# Fitting a nanobody to a DinB-like protein

The surface covered by this nanobody was mostly helical, with a small nonpolar patch set among charged side chains and a loop nearby. It belongs to a DinB-like domain-containing protein from Planctomycetota. All structures and binding changes described here were computed predictions, not experimental observations.

Target sequence: MDVAWMMDRLERFPPVLMALLDSCSQEDALWRPNDDDWSILEIVCHLTDEDLDDFGTRLRLLLESPESDWPKIDPQAAVTERQYRERNLQTTLREFVAVRRTKIGWLRTMVDADYEVEARHPALNHPEHGTMSAGALLASWCAHDALHLRQVAHRLHQLTDFRAGDHDIGYAGDW

Starting nanobody: QVQLQESGGGLVQPGGSLRLSCAASGTTSRIIFMGWYRQAPGKERELVASIARDGAADYAESVEGRFTISRDNVKNTLYLQMNSLKPEDTAMYYCRDIRYGSWGQGTQVTVSS

Backbone model:
Amino acid sequence: MDVAWMMDRLERFPPVLMALLDSCSQEDALWRPNDDDWSILEIVCHLTDEDLDDFGTRLRLLLESPESDWPKIDPQAAVTERQYRERNLQTTLREFVAVRRTKIGWLRTMVDADYEVEARHPALNHPEHGTMSAGALLASWCAHDALHLRQVAHRLHQLTDFRAGDHDIGYAGDW
Amino acid sequence: QVQLQESGGGLVQPGGSLRLSCAASGTTSRIIFMGWYRQAPGKERELVASIARDGAADYAESVEGRFTISRDNVKNTLYLQMNSLKPEDTAMYYCRDIRYGSWGQGTQVTVSS
Repeated sequence: MDVAWMMDRLERFPPVLMALLDSCSQEDALWRPNDDDWSILEIVCHLTDEDLDDFGTRLRLLLESPESDWPKIDPQAAVTERQYRERNLQTTLREFVAVRRTKIGWLRTMVDADYEVEARHPALNHPEHGTMSAGALLASWCAHDALHLRQVAHRLHQLTDFRAGDHDIGYAGDW
Repeated sequence: QVQLQESGGGLVQPGGSLRLSCAASGTTSRIIFMGWYRQAPGKERELVASIARDGAADYAESVEGRFTISRDNVKNTLYLQMNSLKPEDTAMYYCRDIRYGSWGQGTQVTVSS
């Protein structure tokens, strides 16, 4: 696995997200297509918290202290407990940049670490993929950014459809 | 819940220094990432410095080299050392628990000749 490539992807992601959402109003950031979907703001809050609670923390524990227990993660509870909908989009984007920079600062010291090391805690075994390695966790972190970028793009598409009113957007193709 | 209380603001001449403190109380074991923000009159609140539990720090370009963020994990206190203060640093300064979104009440910093 190309560890440097994965680290480069992680580092370059927050500026891309900032540029995409530079002109997004707070009203649009809070817009949900339905009660079951996250708004753009909630997605950005989630990305920030996953750096703090999940990928950044769990990868560090796995590489430096593999016998350590991991804190439980509940992304849905975080929406309410951490007041996602009361936050400001532009503030949250800058926080995401700052959090990611600190994680990358540490991660760059680990280029030569053993990414074949496997999680020893039984709760971390994937039912379909077996034991999680540090390499799998790093690659999953990159993939998580891409999946949420797709989700943000989907919200922007839905928002465009909503704001188009009676004008059909089907000329652009289907999502 | 975490409660945050800022202190150390005041009036200072250009080129002067101040040290801000933010005392955290409550469920402080849940604090991972903290920041100092400022809001000048008529402007939006901006992040000026942030720090992880392990001491890794990030700074806004406008304050880098002049401000130093630090934390004492035993006392649950966040600090901002502000040196070479300029009139544009005049603002209400807030600390924040970035993970849970908690704010302090703020402390005023005024840089005036």

Residues are numbered sequentially along each chain, without an antibody numbering scheme.

At the start, binder F33 in CDR1 lay against target L52, V99 and T102. In CDR2, D54 and D58 formed salt bridges with target R60 and R101. Framework residues Y37 and L47 joined R96 and I98 of CDR3 around target E95, while binder R99 and Y100 reached target R82. Each step made swaps in the best design so far and was compared with it.

## 1. R99E and G101L

With R99E and G101L in CDR3, the nanobody was far less likely to bind, by the model. Binder R99 had formed a salt bridge with target D53, packed against L52 and R82, and hydrogen-bonded through its backbone to R87, which binder G101 only grazed. The variant had no reliable placement. Glutamate may have been repelled by D53, although the added leucine could also have interfered.

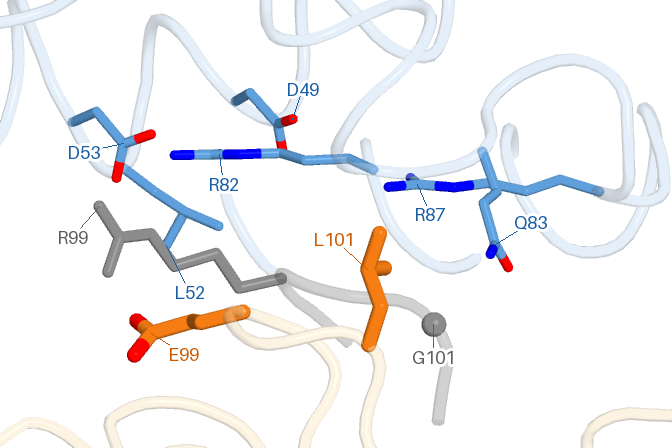
R99E and G101L near target D53, R82 and R87, with old side chains in gray, new ones in orange and target residues in blue. Throughout, dashed lines are the polar contacts of just the one model drawn; the text follows the consensus of the predictions, so the two can differ.

## 2. F33L and I98R

F33L in CDR1 and I98R in CDR3 were expected to hurt badly. Binder F33 had covered target L52, V99 and T102, while I98 had rested on E95 with a backbone hydrogen bond to R87. No convincing complex emerged. Losing the ring, or bringing a charge close to the nonpolar patch, may have spoiled the fit.

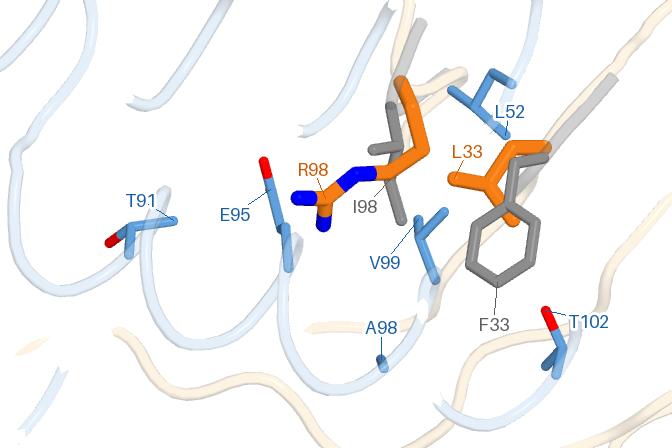
F33L and I98R, overlaid on the earlier pose, near target L52, E95, V99 and T102.

## 3. R30D and F33H

The CDR1 swaps R30D and F33H were computed to be favorable, and both were carried forward. Binder R30 had only brushed target E81, and D30 made no lasting contact. H33 touched the same target residues as phenylalanine: L52, V99 and T102. A smaller, more polar ring might suit a patch bordered by threonine, but the contacts did not explain the gain.

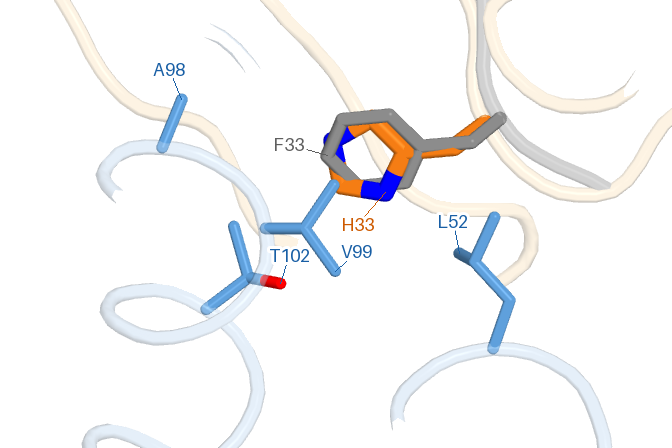
F33H beside target L52, A98, V99 and T102.

## 4. S50T and R96W

Predicted affinity was much lower with S50T in CDR2 and R96W in CDR3. Binder S50 had made only marginal contact with target A98. R96 had packed on target E95 and formed a salt bridge with it, despite the nearby positive charge of R87. The variant could not be placed with confidence, plausibly because tryptophan removed that charge pair and added bulk.

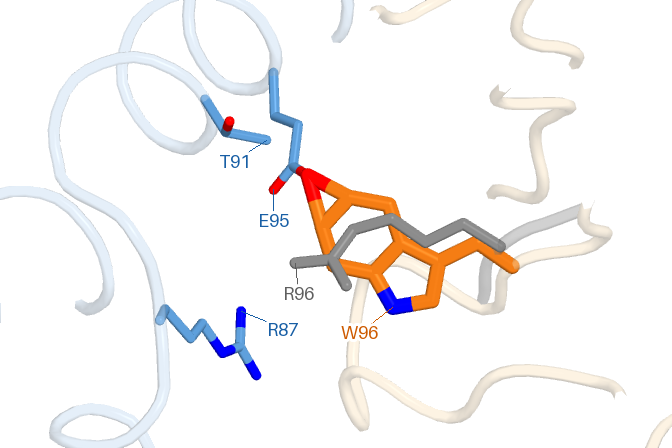
R96W near target R87, T91 and E95.

## 5. A57P and R99Y

A design carrying A57P in CDR2 and R99Y in CDR3 underperformed severely in silico. Binder A57 had just reached target T102, while R99 had paired with D53. No dependable binding geometry remained. Tyrosine cannot replace a salt bridge, and proline may have distorted the CDR2 backbone, so either could have been responsible.

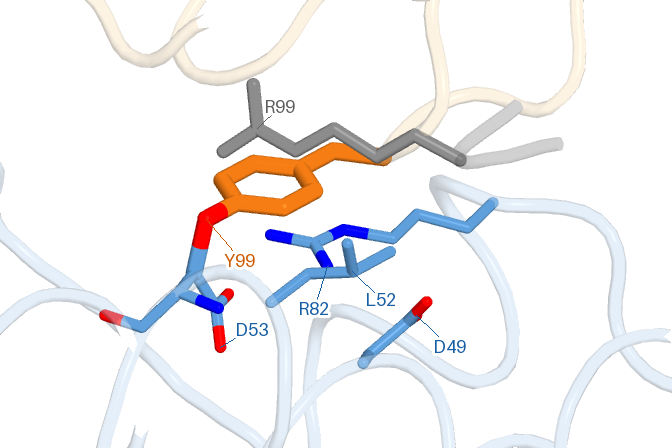
R99Y near target D49, L52, D53 and R82.

## 6. D54Q and D58N

D54Q and D58N, both in CDR2, were computed to be strongly unfavorable. The binder's aspartates had formed salt bridges with target R60 and R101, and D58 had also touched A98. The variant found no settled position. Amides can hydrogen-bond but carry no charge, which suggested that this loop needed acidity opposite the target's arginines.

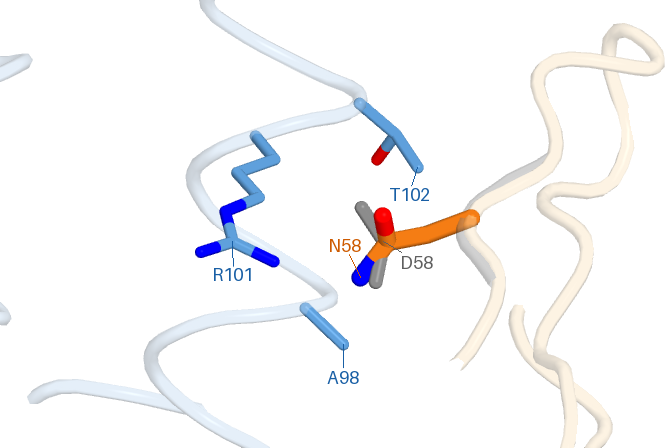
D58N, overlaid on the earlier pose, near target A98, R101 and T102.

## 7. R53K and Y100W

With R53K in CDR2 and Y100W in CDR3, predicted affinity was higher, and this became the best design so far. Binder position 53 had no persistent target contact before or after. W100 kept the tyrosine's packing on target R82 and its backbone hydrogen bond to R87, and also reached E81. The broader ring may have covered these long side chains better, though its effect was not tested alone.

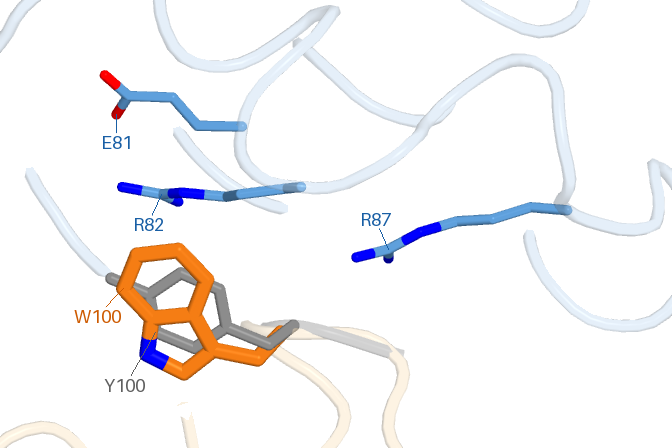
Y100W beside target E81, R82 and R87.

## 8. H33F and A56G

H33F in CDR1 together with A56G in CDR2 was expected to hurt. The restored phenylalanine met target L52, V99 and T102, as histidine had. Removing the methyl group at binder position 56 left little contact with target T102, and binder W100 lost its backbone hydrogen bond to R87. The result was consistent with a preference for H33, but the loosened contacts offered another explanation.

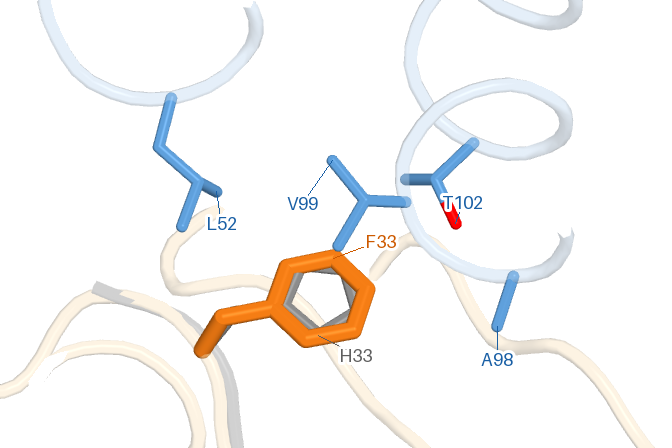
H33F beside target L52, A98, V99 and T102.

## 9. A56G and I98F

Paired with I98F in CDR3, A56G gave a design that outperformed the best so far in silico, and both swaps were kept. Binder G56 again drew away from target T102. F98 retained the packing on target E95 and the backbone hydrogen bond to R87 while extending to V99, and binder I32 gained contact with target L52. Fuller coverage of the nonpolar patch was a plausible cause, since glycine added no contact itself.

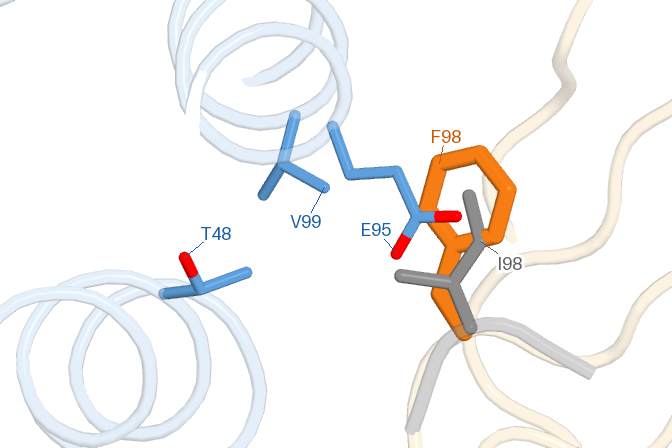
I98F near target T48, E95 and V99.

## 10. F98E and R99H

The CDR3 swaps F98E and R99H made binding much less likely, by the model. Binder F98 had lain on target E95 and V99, with R99 bridging to D53, and the variant had no trustworthy pose. Glutamate would have brought negative charge next to E95, while histidine, shorter than arginine and mostly neutral, was probably a poor partner for D53.

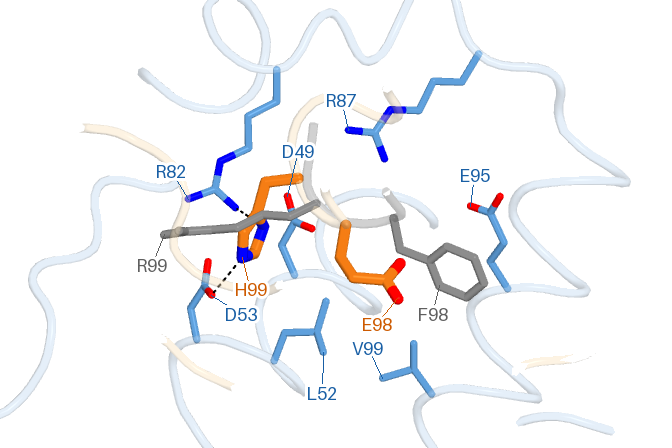
F98E and R99H near target D53, R82, E95 and V99.

## 11. D58H and F98Y

Predicted affinity fell sharply with D58H in CDR2 and F98Y in CDR3. Binder H58 still packed on target A98 and R101, but the salt bridge was gone. Y98 kept the phenylalanine's contacts, while binder Y37 lost its packing on target T91. The missing charge pair or a hydroxyl near the nonpolar patch may have been costly even though most contacts survived.

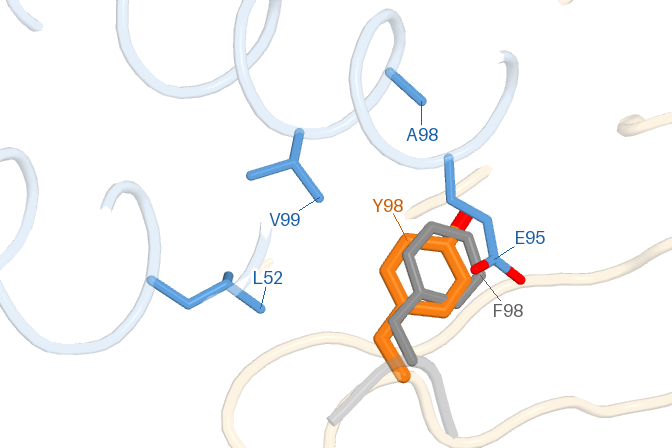
F98Y near target L52, E95, A98 and V99.

## 12. A57T and W100Y

A57T in CDR2 and W100Y in CDR3 left predicted affinity about the same and were not adopted. Binder T57, like alanine, only skimmed target T102. Y100 held target R82 but no longer reached E81. Elsewhere, binder R99 gained a salt bridge with target D49, and R96 stopped packing on E95. These changes may have offset one another, and tryptophan did not appear essential.

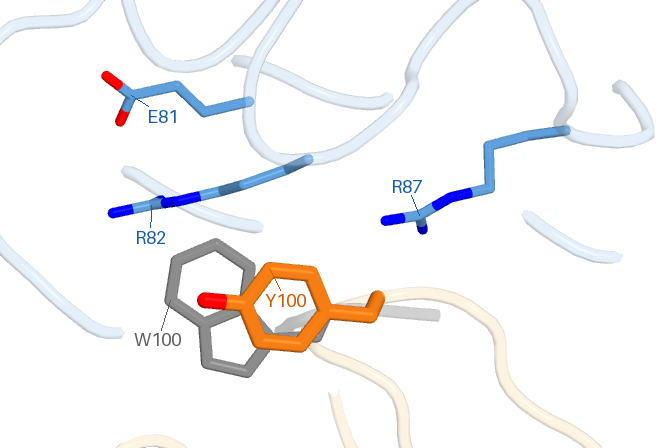
W100Y beside target E81, R82 and R87.

## 13. G56R and D58Q

G56R and D58Q in CDR2 were expected to hurt greatly. Binder G56 had sat at the edge of target T102, and D58 had paired with R101. The resulting complex was too uncertain to yield contacts. Removing an acid and adding a base made the loop more positive, which probably suited this arginine-bearing surface poorly.

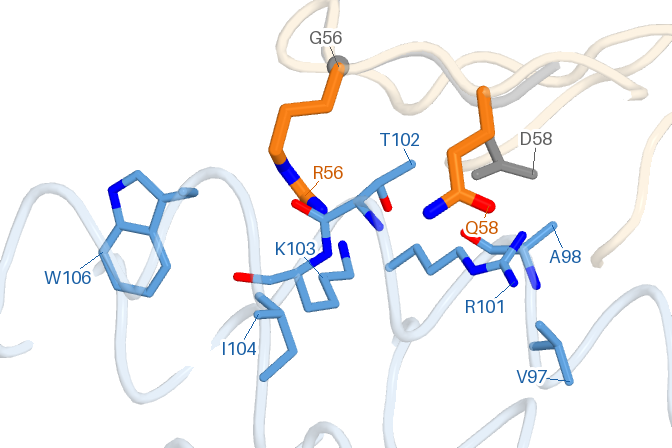
G56R and D58Q, overlaid on the earlier pose, near target R101, T102, K103 and W106.

## 14. R96S and F98S

The design with R96S and F98S in CDR3 underperformed by a wide margin in silico. Both original side chains had pressed on target E95, with R96 supplying a salt bridge and F98 also covering V99. No credible arrangement was found afterwards. The serines were probably too short to replace that packing, and neither offered a charge.

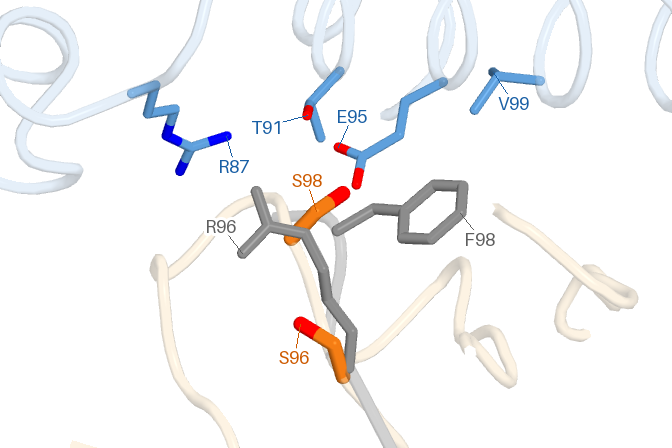
R96S and F98S, overlaid on the earlier pose, near target R87, T91, E95 and V99.

## 15. D54N and F98Y

Combining D54N in CDR2 with F98Y in CDR3 was computed to be highly unfavorable. Binder D54 had paired with target R60, and F98 had packed on E95 and V99, but the variant could not be positioned reliably. As in step 11, tyrosine arrived together with the loss of a CDR2 acid, so their costs could not be separated.

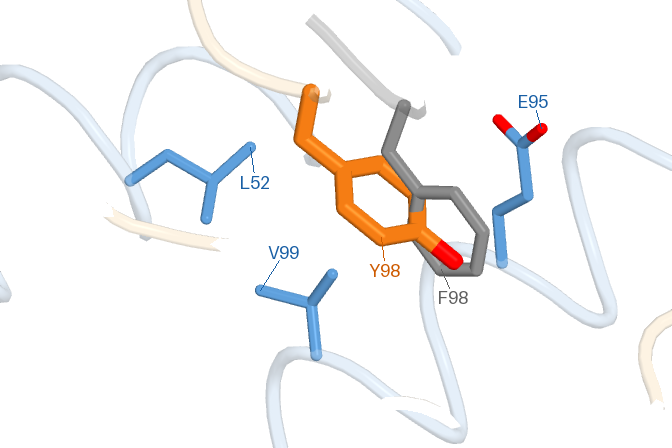
F98Y near target L52, E95 and V99.

## 16. G56A and D58E

G56A and D58E in CDR2 were computed to be roughly neutral, so the best design so far stood. Binder A56 and A52 gained packing on target T102, while H33 lost contact with L52. E58 still touched target R101, but without the salt bridge or the contact with A98. That salt bridge was apparently dispensable here, perhaps because the negative charge remained or the new packing compensated.

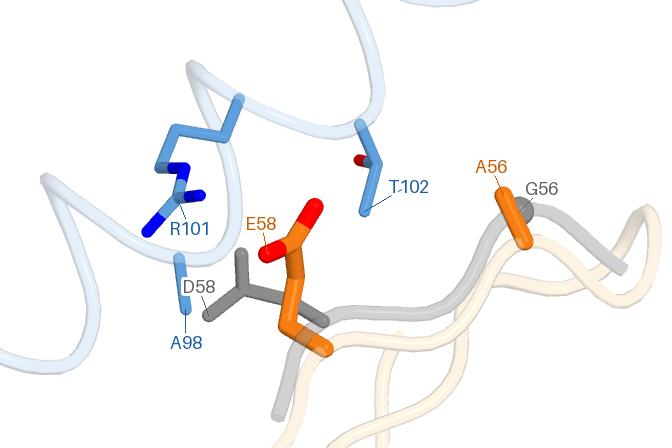
G56A and D58E near target A98, R101 and T102.

## 17. W100Q and G101Y

With W100Q and G101Y in CDR3, the nanobody was less likely to bind, by the model. Binder Q100 made no stable contact where tryptophan had covered target E81 and R82. Y101 packed on target E86 and R87, more than glycine had managed, but binder R96 lost its packing on E95. The added ring apparently did not make up for these losses.

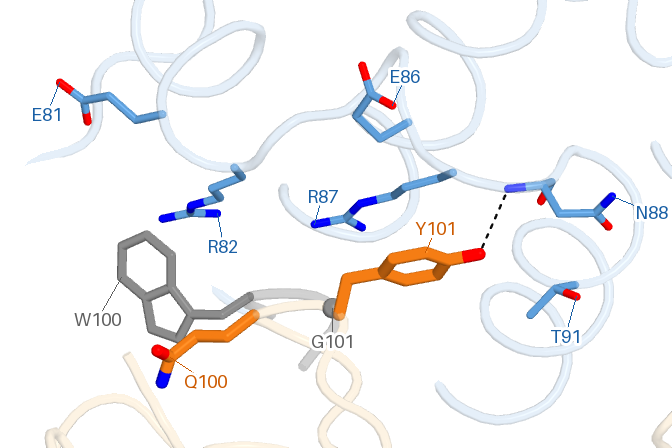
W100Q and G101Y near target E81, R82, E86 and R87.

## 18. D54E and G56T

D54E and G56T in CDR2 made little difference to predicted affinity and were not retained. Binder E54 kept the packing and salt bridge with target R60 and added a salt bridge with K103, while T56 packed on target T102. The extra contacts brought no evident gain, possibly because exposed charge pairs must compete with water.

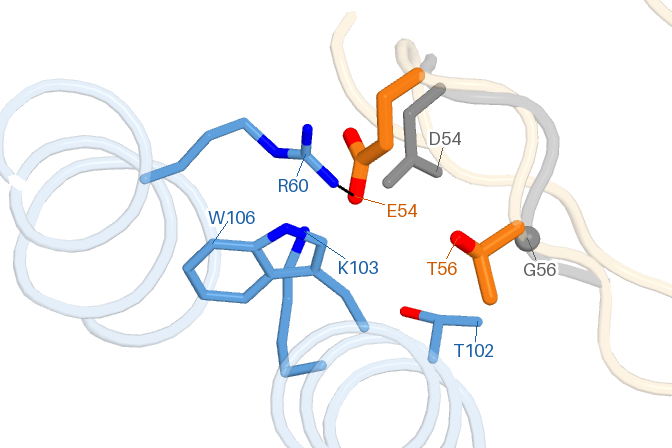
D54E and G56T near target R60, T102, K103 and W106.

## What this target wants from a binder

The best design overall came from step 9 and carried R30D, F33H, R53K, A56G, I98F and Y100W. Its interface was modelled with confidence, and its predicted affinity was much higher than that of the starting nanobody.

Final nanobody: QVQLQESGGGLVQPGGSLRLSCAASGTTSDIIHMGWYRQAPGKERELVASIAKDGGADYAESVEGRFTISRDNVKNTLYLQMNSLKPEDTAMYYCRDFRWGSWGQGTQVTVSS

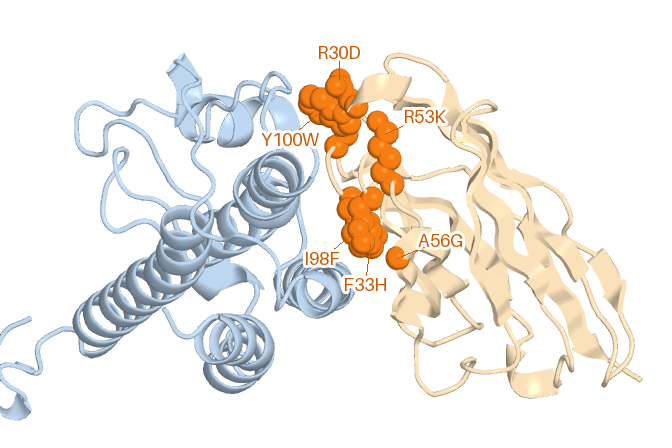
The final complex, with the target in pale blue, the binder in pale orange and side chains that differ from the start as orange spheres.

The predictions favored rings over the target's nonpolar patch: binder H33 against L52, V99 and T102, and F98 against E95 and V99, with I32 also covering L52. Binder position 100 did best with an aromatic residue against target R82, whether tryptophan or tyrosine.

Around that packing, they favored complementary charges. Binder R96 paired with target E95, which also hydrogen-bonded to framework Y37, and binder R99 paired with target D53. Binder positions 54 and 58 suited acids facing target R60 and R101, with glutamate tolerated at each. The backbone of binder residues 98 and 99 held target R87, and position 56 accepted glycine, alanine or threonine.

Since swaps always came in pairs, individual effects remained inferences. With that limit, the predictions argued against replacing binder R96 or R99, removing the acid at 54 or 58, making CDR2 more positive, giving up the ring at 100, or placing a charged or hydroxyl-bearing side chain at 98.